# Designing a minibinder for a Shinella LprI family protein

The binder covers a helical surface where aromatic and aliphatic side chains lie among charged and polar ones. This surface belongs to the target, a lysozyme inhibitor LprI family protein from an unclassified Shinella. All structures and changes in binding described here come from computation, not measurement.

Target sequence: MNRLLISFSFLILLLGQPAIGQGASEEERNCIDRSGGVTSEMLKCVTLSYQTADASLNKVWLELSPKLDSFQKKAFREAQRDWISFRDTTCAAEAVLQPGSFASVALIDCKARLTSERLRWFESAQPG

Starting binder sequence: MDEEARAFLRSVLRELAEWFEILLQRAQRSGNEGAARLLQQIQQLADIAARVLKNGESMTPAEYRAILAQIQRMRRATIFLEDDEEDE

Backbone model:
């Protein structure tokens, strides 16, 4: 049995794993893989992913906002309003690149992805 | 009804319960009309979600979309609820 470079096989396994394990994106990907390419099933997957990210963002805001003064709250609300507009127009632009019924899946997938990114920004935003 | 629909309804009820505690205090302390309106919406949506969950009936796609849209609207209202209410 040739076990000369078990470390090489071990390295390949390590390199193939960590990027997939980040939150709703991995769960969404697994859900889409199980969908068999059926649009209505893919839409359920991305809708759940977006709902989960959106709920998490709201919860982090509810936990953060009592720690902020009025000026800080206003700044964060202004940033969030602009971000919602940016997300919606950006995701509409991504969606028009996709053919047919897949455009609606792409739209919501984009919203899930950007909302998950925004959540990480909120989690890092702490008053010092 | 399938397990994903049940999990969705339970997550809605849990989210609404967390909001209720926070918003009740704001409505009582400062007379925040926005918080009071949200509390009323929380009660209404919680009643709907609890009824659908208890009945065990399959949730129609229209019901799912309506509940989802409503909770999404309420999340926005919670974020943009101003501390300085207009008590009139």
């Amino acid at each position: 049995m040739n076990r000369l470079l078990i470390s090489f096989s071990f390295l390949i396994l390590l390199l193939g794993q960590p990027a997939i394990g980040q939150g709703a994106s991995e769960e969404e990907r697994n859900c889409i893989d199980r969908s068999g390419g059926v649009t209505s099933e893919m839409l359920k997957c991305v809708t759940l992913s977006y709902q989960t990210a959106d709920a998490s963002l709201n919860k982090v805001w509810l936990e953060l906002s009592p720690k902020l003064d009025s000026f800080q709250k206003k700044a964060f609300r202004e940033a969030q309003r602009d971000w919602i507009s940016f997300r919606d127009t950006t995701c509409a632009a991504e969606a028009v690149l996709q053919p047919g019924s897949f455009a609606s899946v792409a739209l919501i997938d984009c919203k899930a992805r950007l909302t998950s990114e925004r959540l990480r920004w909120f989690e890092s935003a702490q008053p010092g | 009804m399938d397990e994903e629909a049940r999990a969705f309804l339970r997550s809605v009820l849990r989210e609404l319960a967390e909001w209720f505690e926070i918003l009740l205090q704001r409505a009582q302390r400062s007379g925040n009309e926005g918080a009071a309106r949200l509390l009323q919406q929380i009660q209404q949506l919680a009643d709907i979600a609890a009824r659908v969950l208890k009945n065990g009936e399959s949730m129609t796609p229209a019901e799912y979309r309506a509940i989802l849209a409503q909770i999404q609207r309420m999340r926005r209202a919670t974020i943009f609820l101003e501390d300085d209410e207009e008590d009139e």

The 88-residue binder meets the target through helix 1, helix 3 and the loop that follows it. Each design is made from, and compared with, the best one so far, called the template.

## 1. What does D83E do in the loop?

The binder's Asp83 forms a salt bridge with the target's Lys73. With glutamate there, predicted binding is far weaker. No reliable pose emerges, so it is unclear why one extra methylene matters when the charge is unchanged.

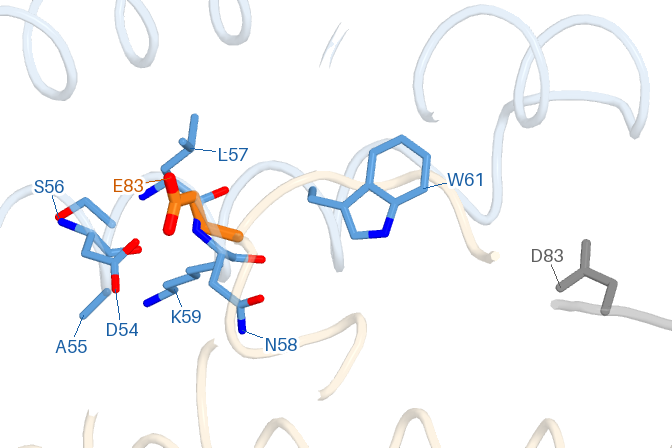
D83E overlaid on the template's pose, with the old side chain gray, the new one orange and target residues, including Asp54, Asn58 and Trp61, blue. Only one of the repeated predictions is pictured each time, with dashes for its possible hydrogen bonds; the text goes by what most predictions agree on, which may be fewer bonds.

## 2. How do E15H, I79F and L81E fare together?

In helix 1, Glu15 rests against the target's Ala55. Ile79 in helix 3 touches target Trp61 and makes backbone hydrogen bonds to Trp61 and Arg77, while the loop's Leu81 makes another to Arg77. The design underperforms badly in silico. Its placement is uncertain, and this design alone cannot separate the three mutations.

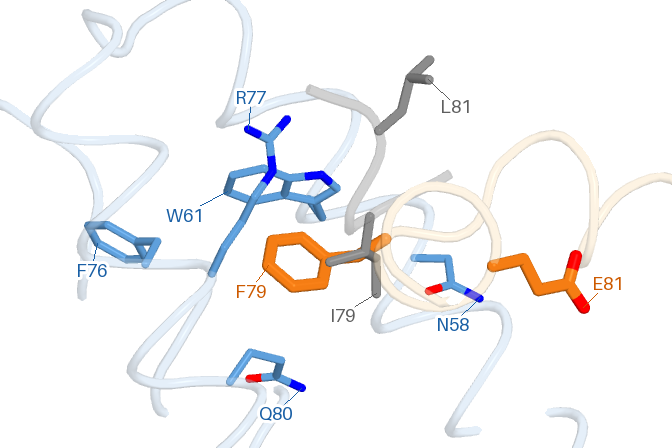
I79F and L81E, with target residues including Trp61, Arg77 and Gln80.

## 3. What comes of E15R, Y64F and I79L?

The binder's Glu15, Tyr64 (helix 3) and Ile79 lie against the target's Ala55, Thr47 and Trp61, respectively. The combination is expected to hurt greatly. It reverses a charge, removes a hydroxyl and moves a side-chain branch, but without a dependable pose none can be singled out.

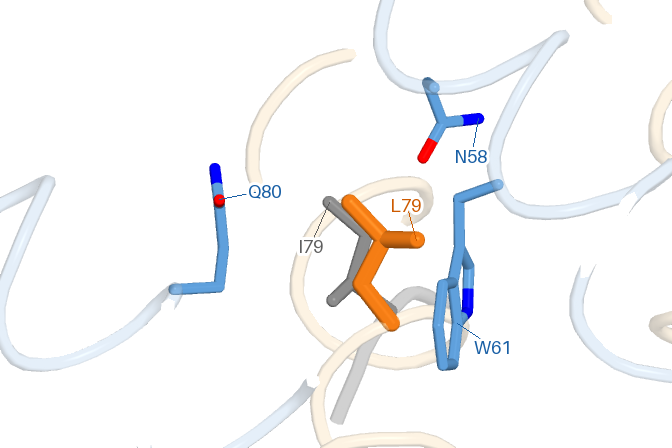
I79L superimposed on the template's pose, beside target Asn58, Trp61 and Gln80.

## 4. What does L81E do alone?

The binder's Leu81 has a backbone hydrogen bond to target Arg77. Glutamate makes predicted binding much weaker, and the binder finds no convincing position. An acid might seem a natural partner for arginine, but this contact uses the backbone, and leucine may help hold the loop in shape.

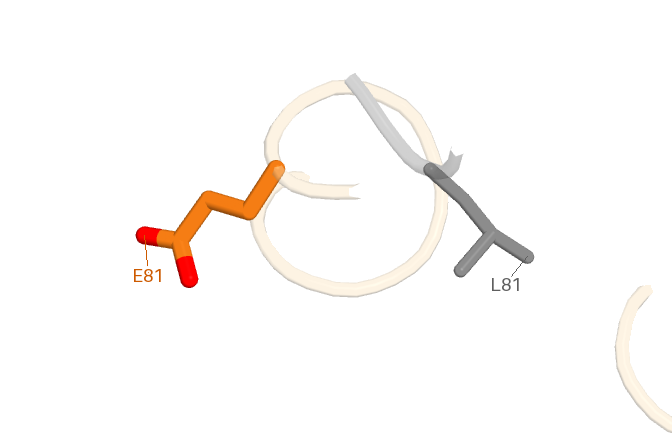
L81E on the template's pose, with no target residue near enough to draw.

## 5. How does I79K affect binding?

This mutation puts a charge where the binder's Ile79 meets the ring of target Trp61. The modelled interface deteriorates sharply. No trustworthy pose remains, plausibly because lysine's charged tip is costly to bury in a largely nonpolar spot.

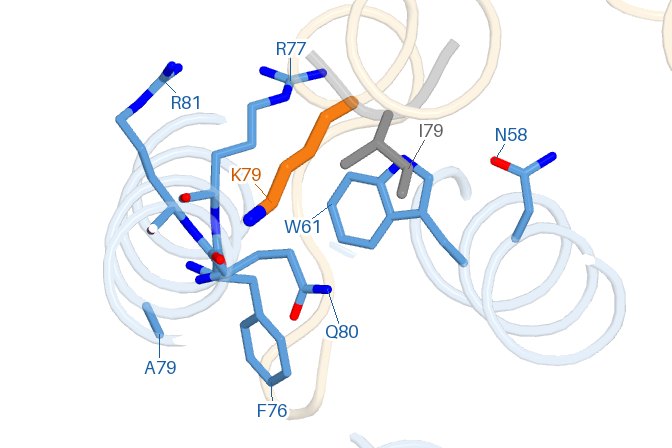
I79K overlaid on the template's pose, near target Trp61, Arg77 and Gln80.

## 6. What does I79F do alone?

Here an aromatic ring replaces the same isoleucine beside target Trp61. The design outperforms the template in silico and takes its place. Phe79 keeps both backbone hydrogen bonds and nestles against the target's Trp61, Arg77, Gln80 and Phe122, while binder Arg76 gains contact with target Ile84. The ring probably fills space that isoleucine leaves open. In hindsight, L81E is enough to account for design 2.

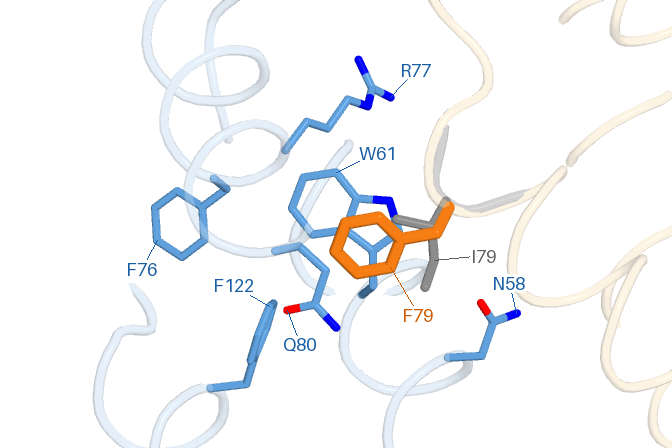
I79F among target Trp61, Arg77, Gln80 and Phe122.

## 7. What happens with E15D, L68F and R76E?

Binder Glu15 touches target Ala55, and in helix 3 Leu68 and Arg76 touch the target's Gln51 and Ile84, respectively. Predicted binding is far weaker. Yet Asp15 gains a hydrogen bond to target Gln51, Phe68 spreads over target Thr47, Tyr50 and Gln51, and Glu76 forms a salt bridge with target Arg87. These favorable-looking contacts do not explain the result.

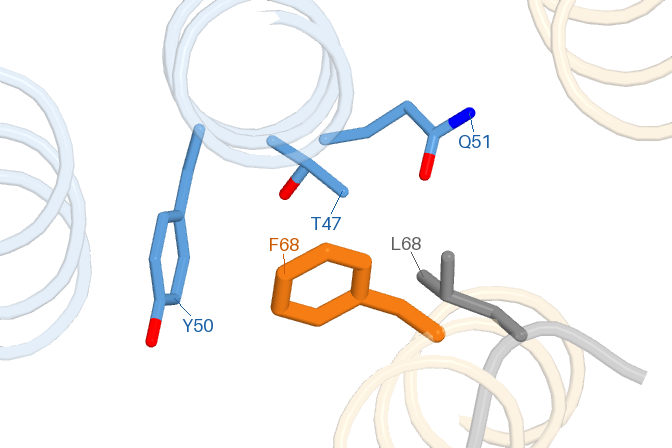
L68F beside target Thr47, Tyr50 and Gln51.

## 8. How do E4D, S11R and Q72E fare?

In helix 1, Glu4 has no lasting target contact and Ser11 only grazes target Gln51. Gln72 in helix 3 brushes target Tyr50 and Asp54. The modelled interface improves, and all three mutations are carried forward.

Asp4 forms a salt bridge with target Lys44, Arg11 lies against target Leu48, and Glu72 meets target Tyr50 and Gln51, hydrogen bonding to the latter. Binder Arg76 trades target Ile84 for a salt bridge with Asp54, and binder Trp19 loosens from target Leu62. Engaging three nearly idle positions probably helps, though their shares are unknown.

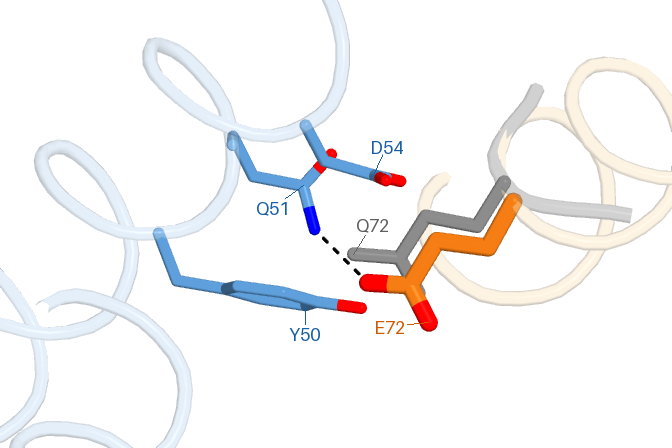
Q72E with target Tyr50, Gln51 and Asp54.

## 9. What follows from R11L, R75H and F80D?

Binder Arg11 touches target Leu48. In helix 3, Arg75 lies across target Asp54, Ala55 and Asn58, pairing with Asp54 and hydrogen bonding to Gln51, while Phe80 covers target Arg77, Gln80, Arg81 and Ile84. These mutations are expected to hurt severely.

The binder shifts. Leu11 moves to target Gln51 and Thr52, His75 hydrogen bonds to target Asp54, Asn58 and Gln80, and Asp80 retains only target Arg77. Salt bridges to the target's Asp54 and Lys59 vanish, which, with the missing ring, may outweigh the new contacts.

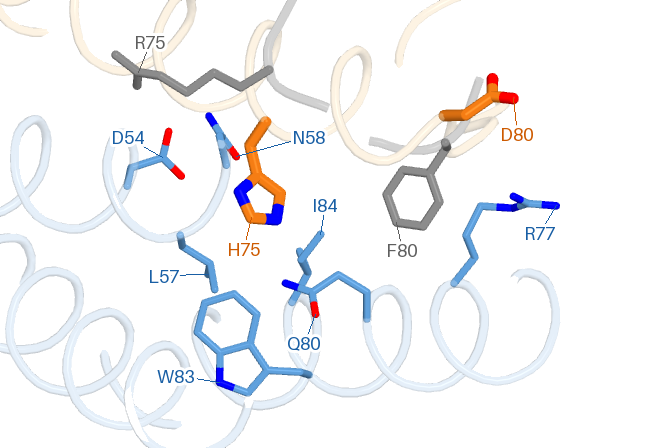
R75H and F80D, with target residues including Asp54, Asn58, Arg77 and Ile84.

## 10. What does W19Y change?

Trp19 in helix 1 now only skims the target's Asn58 and Leu62. With tyrosine, predicted binding is stronger, and this design becomes the template. Tyr19 rests on Leu62 and hydrogen bonds to Asn58, suggesting that a smaller ring with a hydroxyl suits this half nonpolar, half polar spot.

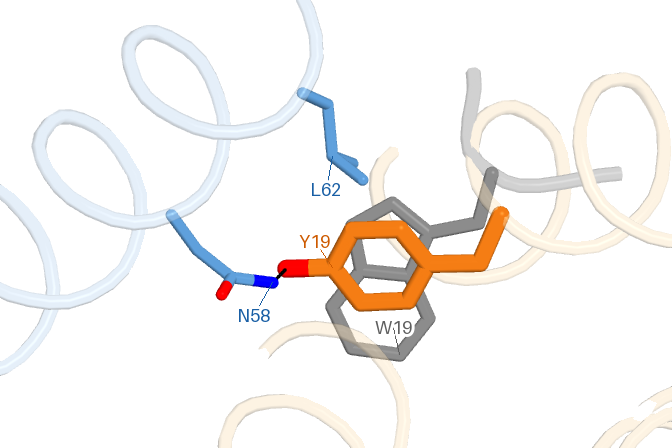
W19Y beside target Asn58 and Leu62.

## 11. What is the effect of L68N?

The binder's Leu68 sits against target Thr47 and Gln51. Predicted binding is essentially unchanged, so the template keeps leucine. Asn68 touches only Gln51, and the salt bridge from binder Asp4 to target Lys44 disappears, so neither lost contact seems essential.

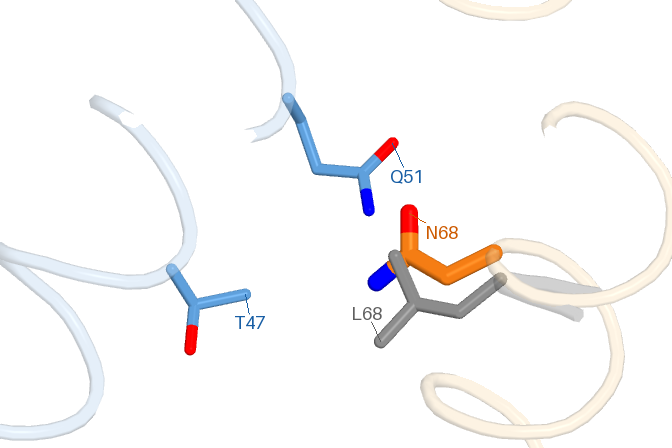
L68N with target Thr47 and Gln51.

## 12. How does F80E fare beside two arginines?

Binder Phe80 lies over the target's Arg77, Gln80, Arg81 and Ile84. The modelled interface deteriorates greatly. Glu80 forms a salt bridge with Arg81 but gives up the other neighbors, and binder Thr78 loses its hydrogen bond to target Asn58. The patch apparently rewards a broad nonpolar face against its side-chain carbons more than a complementary charge.

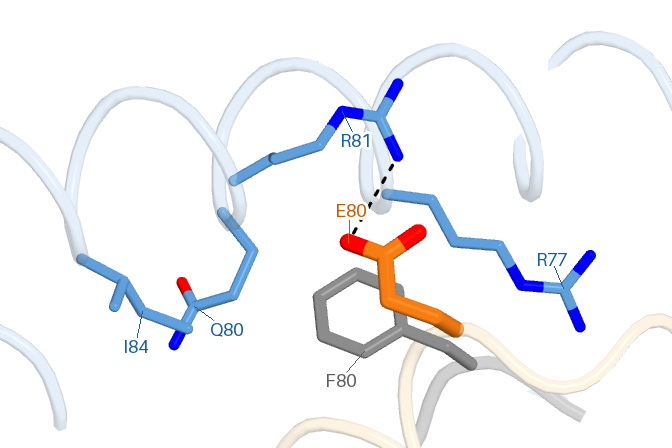
F80E among target Arg77, Gln80, Arg81 and Ile84.

## 13. What do F8H, E82D and D83E do together?

Phe8 in helix 1 has no regular target partner, while the loop's Glu82 and Asp83 lightly brush target Arg77 and Lys73, respectively. In silico, the design underperforms by a wide margin. No clear pose forms. D83E is a suspect after design 1, but the other mutations may contribute.

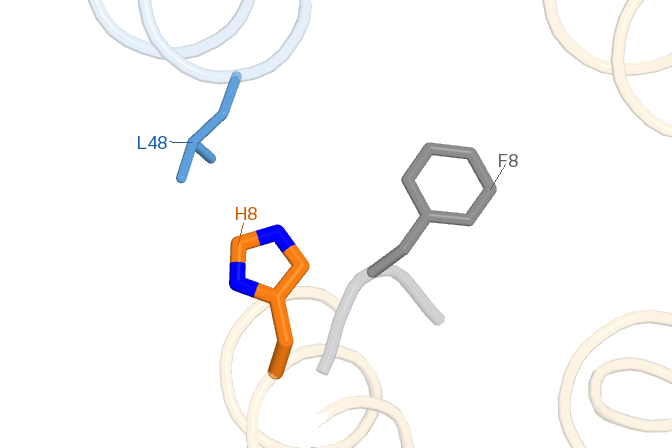
F8H superimposed on the template's pose, near target Leu48.

## 14. What comes of Q28E, S30Y and F80E?

Gln28 and Ser30 in helix 1 make no persistent target contact, whereas Phe80 covers the patch around target Arg81 and Ile84. Predicted binding is much weaker, and the binder cannot be placed reliably. Losing the Phe80 ring may be sufficient cause, as in design 12.

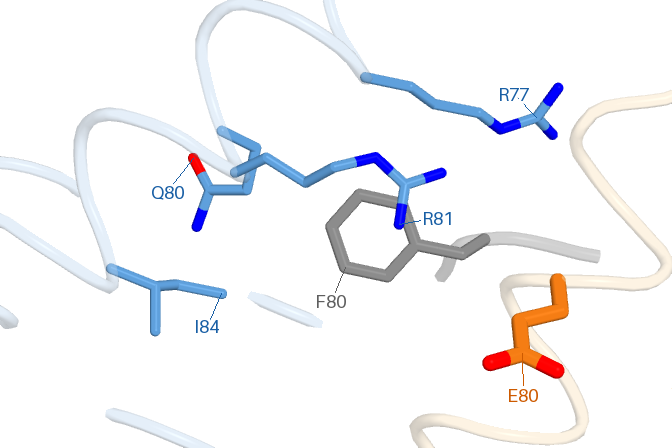
F80E on the template's pose, with target Arg77, Gln80, Arg81 and Ile84.

## 15. How do A7R, T78M and D83E affect the interface?

Ala7 in helix 1 lacks a stable target partner, Thr78 in helix 3 hydrogen bonds to target Asn58, and Asp83 grazes target Lys73. The modelled interface deteriorates. Met78 exchanges the hydrogen bond for contact with target Leu62, while Arg7 and Glu83 find no lasting partner. Binder Arg75 gains a backbone hydrogen bond to Asn58, and binder Asp4 loses its salt bridge. The lost polar contacts may matter, but D83E clouds any verdict on methionine.

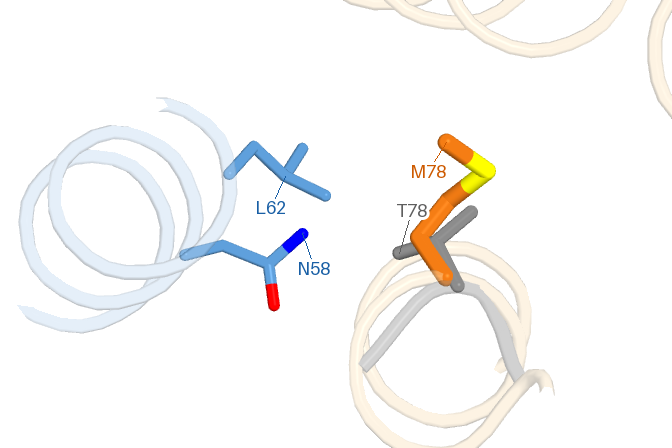
T78M beside target Asn58 and Leu62.

## 16. What does F8H do alone?

The binder's Phe8 makes no sustained contact with the target. Histidine here is expected to hurt greatly, and leaves the pose unresolved. Interface contacts offer no explanation, though the more polar ring may disturb the binder's own packing.

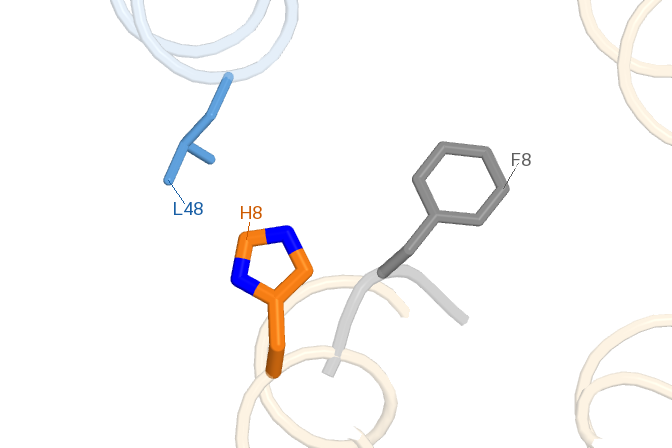
F8H overlaid on the template's pose, with target Leu48.

## 17. What happens when A5V joins F8H and F80E?

Neither Ala5 nor Phe8 in helix 1 steadily engages the target, while Phe80 spans the target's Arg77, Gln80, Arg81 and Ile84. The design heavily underperforms in silico, with no credible pose. F8H and F80E are each expected to hurt alone, and valine evidently does not rescue them.

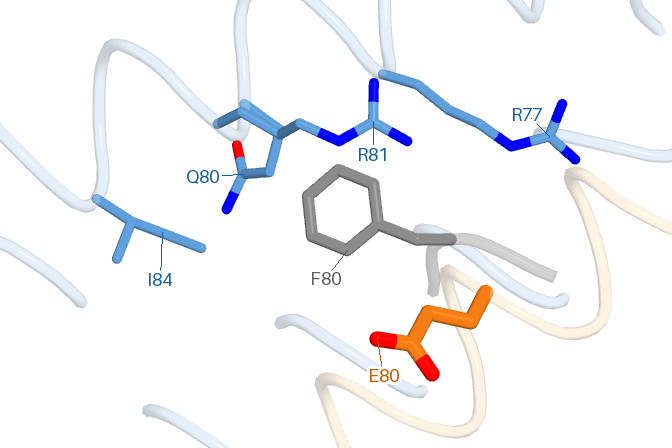
F80E with target Arg77, Gln80, Arg81 and Ile84.

## 18. What does A50R do in helix 2?

The binder's Ala50 has no consistent contact with the target. Arginine makes predicted binding far weaker, and no well-defined complex emerges. One possibility is that a long, charged side chain disrupts the packing that aligns the binder's helices.

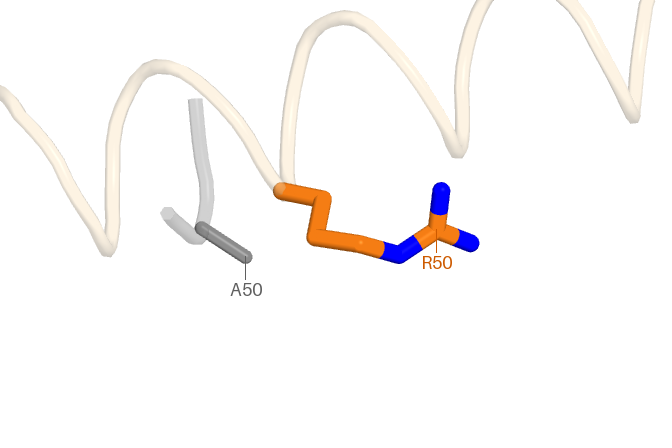
A50R on the template's pose, with no target residue close enough to show.

## 19. How do R11Y, E72Q and R75E fare?

Binder Arg11 touches target Leu48, Glu72 rests on target Tyr50, and Arg75 pairs with target Asp54 while contacting Gln51, Ala55 and Asn58. The modelled interface deteriorates severely, leaving the binder's position in doubt. Repulsion between Glu75 and Asp54 is a plausible cause, although R75E is not tested alone.

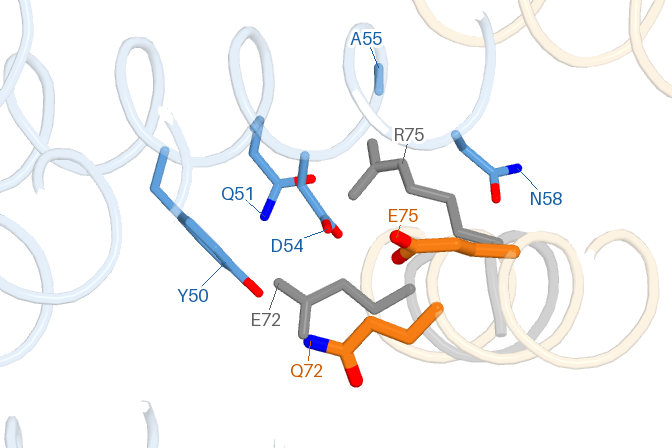
R75E and E72Q overlaid on the template's pose, near target Tyr50, Gln51, Asp54 and Asn58.

## What does this target want from a binder?

The best overall is design 10, which carries E4D, S11R, W19Y, Q72E and I79F. Its predicted binding is far stronger than the starting binder's, and its interface is modelled with confidence.

Final binder sequence: MDEDARAFLRRVLRELAEYFEILLQRAQRSGNEGAARLLQQIQQLADIAARVLKNGESMTPAEYRAILAQIERMRRATFFLEDDEEDE

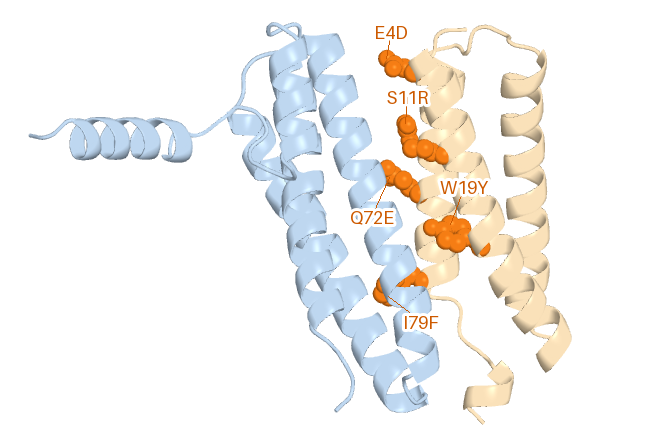
The whole final complex, with the target pale blue, the binder pale orange and side chains that differ from the start as orange spheres.

The predictions favor two neighboring phenylalanines at the end of helix 3. Phe79 fits against the target's Trp61 and Phe122, and Phe80 covers the target's Arg77, Gln80, Arg81 and Ile84, supported by backbone hydrogen bonds from binder positions 79 and 81. In helix 1, they favor tyrosine at 19, offering a ring to target Leu62 and a hydrogen bond to Asn58.

The favored design also has arginines at 75 and 76 facing target Asp54, and Thr78 bonded to target Asn58. Its Asp4, Arg11 and Glu72 reach the target's Lys44, Leu48 and Tyr50, respectively. Evidence for all these positions comes only from combined mutations. Binder position 68 accepts either leucine or asparagine.

The predictions argue against lysine at binder position 79, acids at 80, and glutamate at 81 or 83, even with basic target residues nearby. They also favor keeping the binder's Phe8 and Ala50, which may support the fold that presents this interface.